# Side-chain swaps in a minibinder against a DUF2294 family protein

The target was a DUF2294 family protein from Actinomycetota, possibly a single domain of it.

Target sequence: MPDRHHSSQQSIASEIAALYKSHYGRGPTSVAVHVVPGAVVCILEDVNSPTQASLLRYGAVDVADATHQRLQIGMADEMRSIVERAVGRPVRVYVPGFNAEDGATTDTFLLDPEEFPA

Its site was a face of β-strands bordered by helices and loops. The binder had 64 residues, forming an N-terminal loop and two helices.

Starting binder: MDEVIYSESDPEKFRRTIRLAIKFIKQSIRQKEEAIRSGDADSEELEEIVKALKRVLKQLEKLL

Co-folded model of the target and the binder:
């Protein structure tokens, strides 16, 4: 039985990757979207821009992390809209995560409880 | 290079991305708990977020 979330996951992955590409000049090489009770969790790999790669090479890891986090904050409303449209539920909280040395980011979208208290 | 790659069909990539998600969510929880301890933010809202993130962690761990 196909998972109803499969097409939602594909549209979330495609649209979020495109959003990152528009701001970074290149997209991630891998996007995984996991829909679990109460959240959508996106993992993007190979997200470092050439500038972030240079900052890492010169030992400025905190600057690379901070710069990426400010871009995530700037993209947050658009990412919320992408997820809300795909899953048909409001996003309560957006929780970013990024580690420049891993070259990976998480975009976690906590959803409103639907009908079941946990 | 510019193509979106969906990793859900590869079991090894699936597990790798779940482990990455767990790692980053744990880091977020630690940062938020530190902010609560320092008294620097609205602790009631942060505590609710931490509780929700811990539930997400448990759900992700089931996928491994």

The binder's loop lay along target T29–V31, its first helix crossed target I43 and E45, and its second reached target V36 and L110. All structures and outcomes below came from computational prediction, not measurement, and may not hold for real binding. Each mutant carried swaps in the binder and was compared with the current lead, initially the starting design.

## 1. V4H and A21Y

Against the target, the V4H/A21Y mutant was predicted to perform far worse than the current lead. Binder V4 had rested on target A13, S14, A17 and V31, whereas histidine made no steady contact. Binder A21 had touched target I43, and tyrosine reached further, hydrogen bonding to the backbone there and at A32 and V41. The binder shifted, suggesting that the ring needed more room than was available.

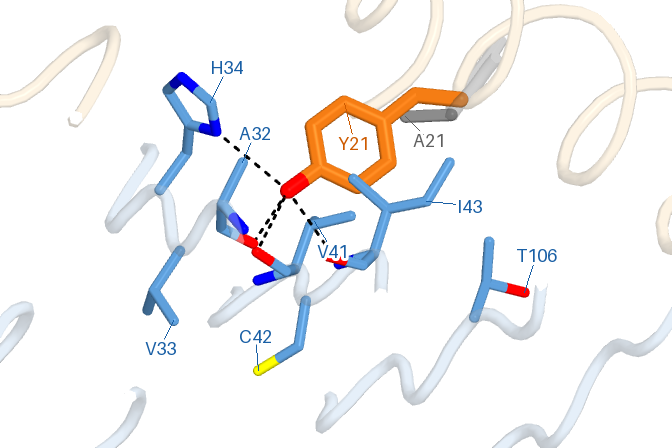
A21Y near target A32, H34, V41 and I43, with the old side chain in gray, the new one in orange and target residues in blue. Each close-up shows one of several predicted models, with close polar atoms joined by dashes; a bond that most other predictions lack is treated as absent in the text.

## 2. K13R, E48D and L53E

With K13R, E48D and L53E built in, the binder was expected to be a looser partner. Binder R13 and D48 formed salt bridges with target E45 and R92, respectively, where their predecessors had hardly engaged. However, E53 put a charge against hydrophobic target L110, formerly met by leucine, which may have outweighed those gains. The pose also moved.

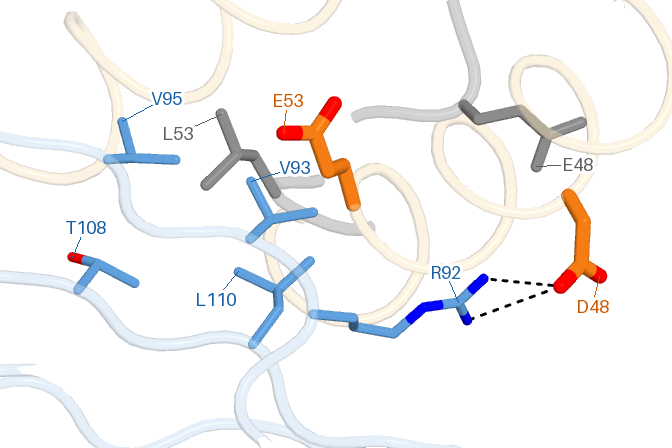
L53E and E48D near target R92, V93, V95 and L110.

## 3. I18F, F24W and L63H

For I18F, F24W and L63H, modelled binding got worse. Binder F18 kept the contact with target H34, and H63 lost a marginal one with target V36. Binder F24 had covered target N99, A104, T105 and T106, but tryptophan retained only N99 and T106, perhaps being too bulky. The binder shifted, and its I5 lost backbone hydrogen bonding to target V31.

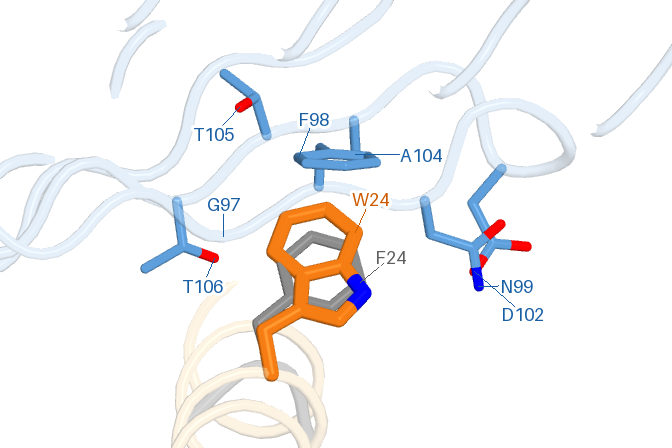
F24W near target N99, A104, T105 and T106.

## 4. E8D, R16E and I25V

The E8D/R16E/I25V mutant was predicted to lose affinity. Reversing the charge of binder R16 removed its salt bridge with target E45, a plausible cost. Shortening binder I25 in the same helix gave up packing on target V41, while loop position 8 had little contact to lose.

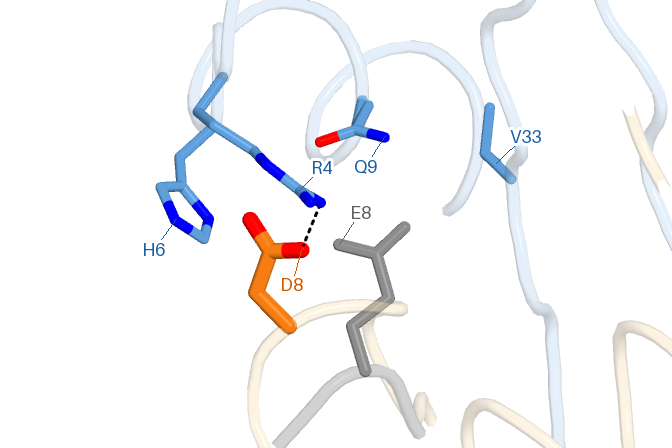
E8D near target R4, H6 and Q9.

## 5. E3K, Y6N and T17M

The E3K/Y6N/T17M mutant performed better than the current lead in the prediction. Binder T17 had touched target A32 and I43 and hydrogen bonded to H34. Methionine gave up that bond but spread across target S30, V31, A32, I43 and E45, as a long, flexible side chain can on a sheet.

In a shifted pose, binder position 3 went from grazing the target to pairing with the backbone of its T29 and V31, and binder K13 gained a salt bridge to target E45. Binder N6 lost the tyrosine's contact with target Q10. The contributions could not be separated, and all three swaps were carried forward.

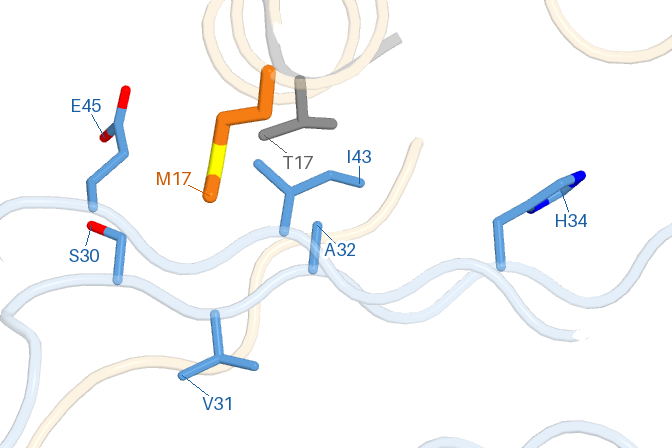
T17M near target S30, V31, A32, I43 and E45.

## 6. F24L and K32L

Adding F24L and K32L gave a partner expected to bind more tightly. Binder L24 kept the phenylalanine's contacts with target F98, N99 and A104–T106, losing only G97. Binder L32 made no steady contact, where lysine had brushed target V95. The smaller residue at 24 may have let the helix settle, since binder L20 gained packing on target I43 and A104, and binder S28 hydrogen bonded to the backbone of target P96. This mutant became the current lead.

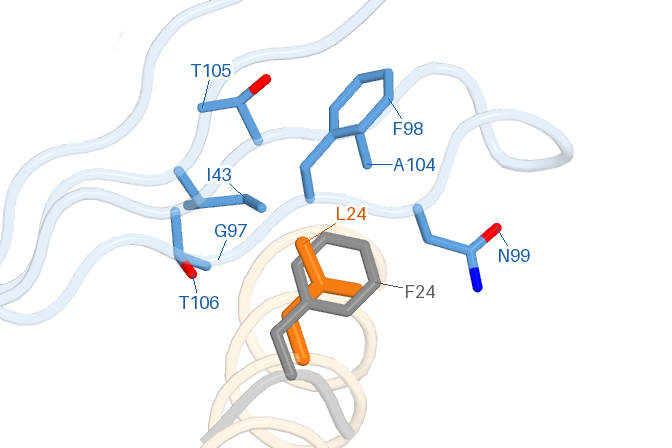
F24L near target F98, N99, A104, T105 and T106.

## 7. A21G and S28N

With A21G and S28N, predicted binding stayed about where it was. Glycine gave up most of the alanine's contact with target I43. Asparagine kept the serine's hydrogen bond to target P96 and added packing on V95, so small losses and gains may have cancelled. Neither swap was retained.

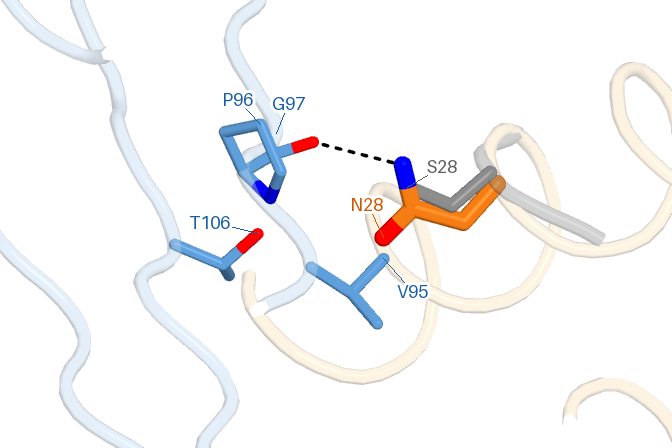
S28N near target V95 and P96.

## 8. L20I, S28N and L63M

The L20I/S28N/L63M mutant was computed to bind less tightly. Binder L20 had packed against target I43, E45, D102 and A104, but isoleucine, which branches closer to the backbone, made only glancing contact. This seemed the likeliest cause, as binder N28 still bonded to target P96 and M63 met target H34 as leucine had.

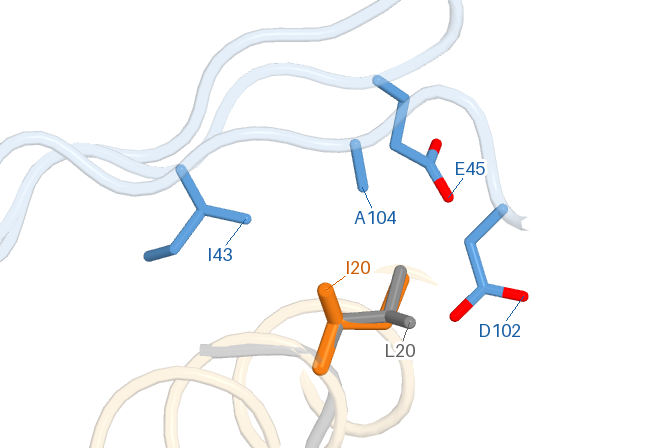
L20I near target I43, E45, D102 and A104.

## 9. L20I, A21G and L63M

Combining L20I, A21G and L63M gave a mutant predicted to fare worse than the current lead. Binder I20 held target I43 and E45 but not D102 or A104, G21 only skimmed target I43, and M63 stayed on target H34. The pose shifted, and binder K3 and I5 lost backbone pairing with target V31. Thinner packing under the first helix may have unseated the loop.

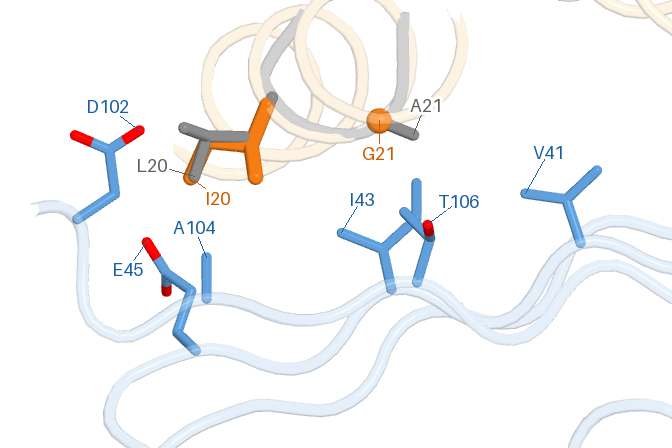
L20I and A21G near target I43, E45, A104 and T106.

## 10. I5Y and L20I

Introducing I5Y and L20I was expected to make the binder a far looser partner. Binder Y5 preserved both packing on target S30 and backbone bonding to V31. Binder I20 again made scant contact with target I43, E45 and A104, and binder L63 left target H34. Leucine's shape appeared to matter at 20, although the contacts did not explain the size of the drop.

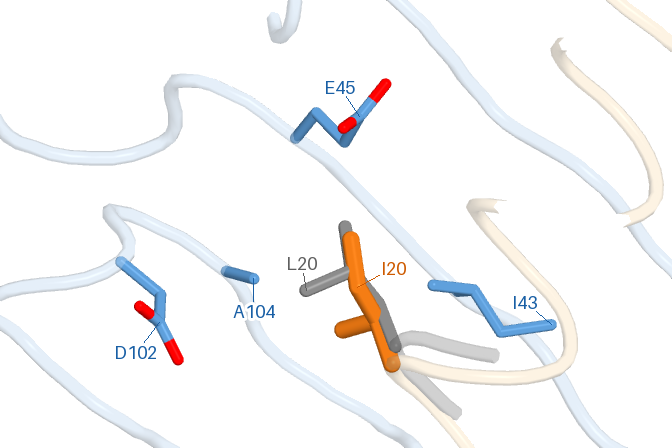
L20I beside target I43, E45, D102 and A104.

## 11. I5Y, A21G and K62A

For I5Y, A21G and K62A, computed binding weakened. Binder Y5 kept its backbone bond to target V31 but packed on A32 instead of S30. G21 loosened contact with target I43, and position 62 had no steady contact in either form. Since A21G had been tolerated alongside S28N, suspicion fell on the tyrosine, possibly less suited than isoleucine to this strand edge.

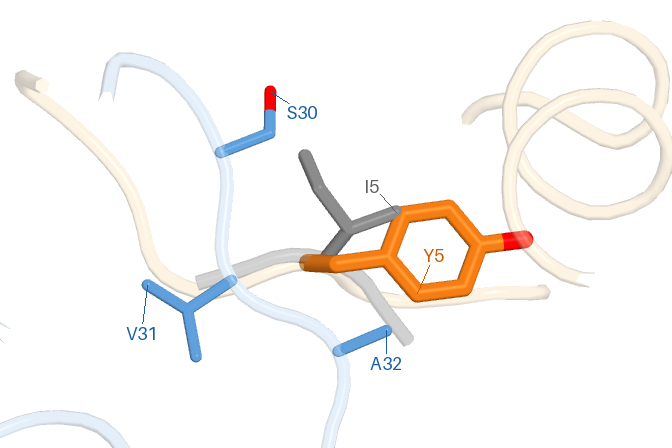
I5Y near target S30, V31 and A32.

## 12. K3V, V4L and I5Y

The K3V/V4L/I5Y mutant lost affinity in the model. Binder V3 packed on target A13 and S14, and L4 extended from target A13 to Q9 and Q10. However, the backbone bonds that binder K3 and I5 had made to target V31 disappeared. Extra packing on the target's helix apparently could not replace strand pairing.

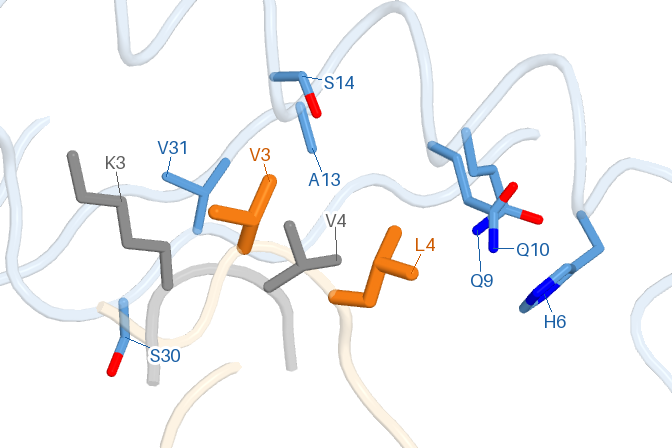
K3V and V4L near target Q9, Q10, A13, S14 and V31.

## 13. L24H and L53I

Against the target, the L24H/L53I mutant was predicted to do worse than the current lead. Binder H24 hydrogen bonded to target D102 and T106 but lost the leucine's contacts with F98 and N99, while binder L20 came off target I43 and A104. Binder I53 kept target V95 and added L110, which binder A52 lost. The new polar bonds probably did not repay the lost packing.

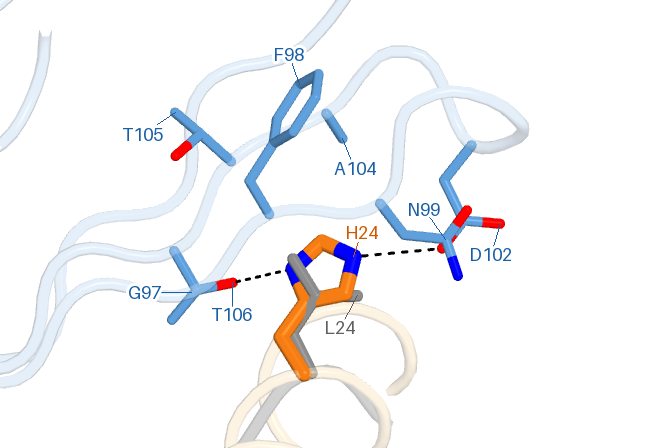
L24H near target F98, N99, D102 and T106.

## 14. V4R, A21M and I49F

With V4R, A21M and I49F, the target was expected to find the binder a much looser partner. Binder R4 lost the valine's contact with target A13. M21 reached beyond target I43 to A32, H34 and V41, and F49 added target L110 to V93. Yet the loop's backbone bonds to target V31 and the salt bridge from binder K13 to target E45 vanished. As in mutant 1, a polar residue at 4 accompanied a large one at 21, so either could have been responsible.

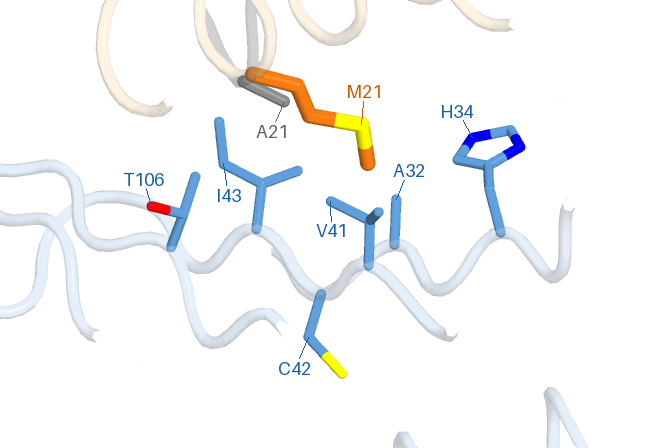
A21M near target A32, H34, V41 and I43.

## 15. K3V, I49E and V56A

For K3V, I49E and V56A, predicted binding got far worse. The mutant could not be placed reliably on the target, so its contacts were unknown. Previously, binder K3 had paired with target V31, I49 had packed on target V93, and V56 had lightly touched a hydrophobic patch including target V36 and V41. A charge facing target V93 was one plausible cause.

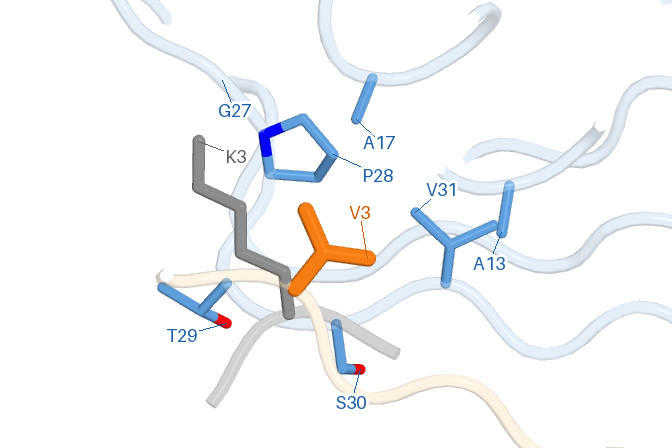
K3V near target A13, T29, S30 and V31.

## 16. E8D and L60I

The E8D/L60I mutant was expected to lose affinity. Binder E8 had sat near the similarly charged target D3, whereas aspartate made no steady contact. Binder I60 kept the leucine's packing on target V41 and added H34. These seemingly harmless changes did not account for the decline.

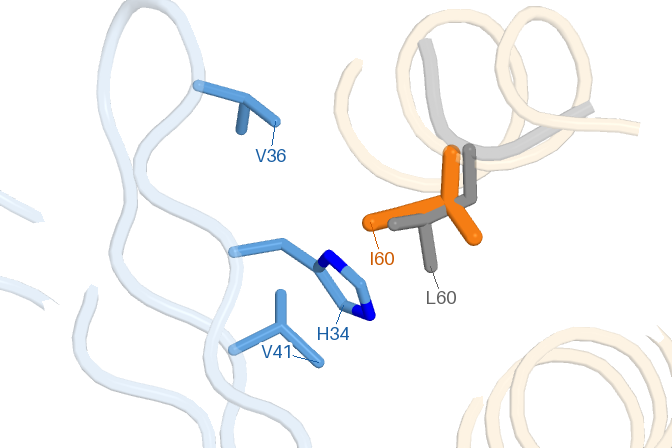
L60I near target H34, V36 and V41.

## 17. K13R, L20D and L53I

The K13R/L20D/L53I mutant performed far worse than the current lead in the model. Binder R13 reproduced the lysine's bonds to target S30 and E45, and I53 again added target L110 to V95. Binder D20 lost the leucine's packing and placed a negative charge near target E45. Repulsion and lost hydrophobic contact were the likely explanation.

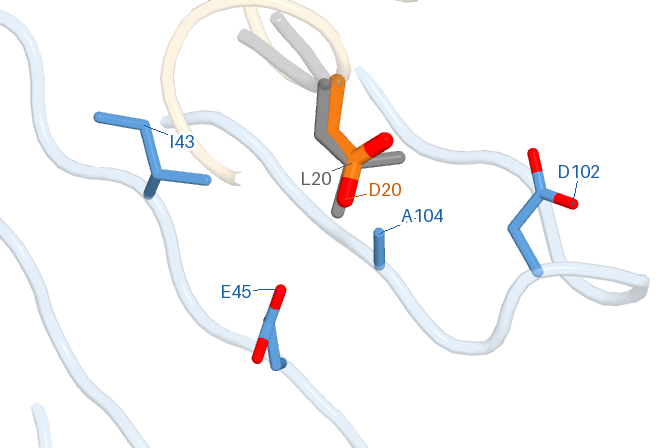
L20D near target I43, E45, D102 and A104.

## The best design and what the target favored

Mutant 6 was the best overall, carrying E3K, Y6N, T17M, F24L and K32L. It was predicted to bind better than the starting design, with a confidently modelled interface.

Final binder: MDKVINSESDPEKFRRMIRLAIKLIKQSIRQLEEAIRSGDADSEELEEIVKALKRVLKQLEKLL

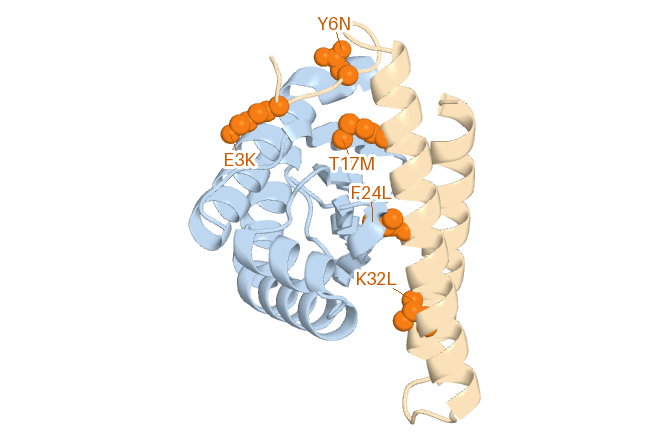
The whole final complex, with the target in pale blue, the binder in pale orange and side chains that differ from the start as orange spheres.

The predictions favored a hydrophobic core on the binder's first helix: flexible M17 across target S30–A32 and I43, L20 between target I43 and A104, small A21 over target I43, and L24 against target F98, N99 and A104–T106. Around it, binder K13 and R16 paired with target E45, K23 paired with target D102, and S28 bonded to the target's P96 backbone.

They also favored a loop whose K3 and I5 backbones paired with target V31, with compact V4 on target A13. On the second helix, nonpolar I49, A52, L53, L60 and L63 covered target V93, L110, V95, V41 and H34, respectively.

Changes to avoid, according to the predictions, included isoleucine or aspartate at binder position 20, bulk at 21, tryptophan or histidine at 24, tyrosine at 5, polar residues at 4, and acids at 16, 49 or 53. Because swaps were always made together, each preference remained an inference. Added contacts often failed to improve modelled binding when core packing or strand pairing was lost.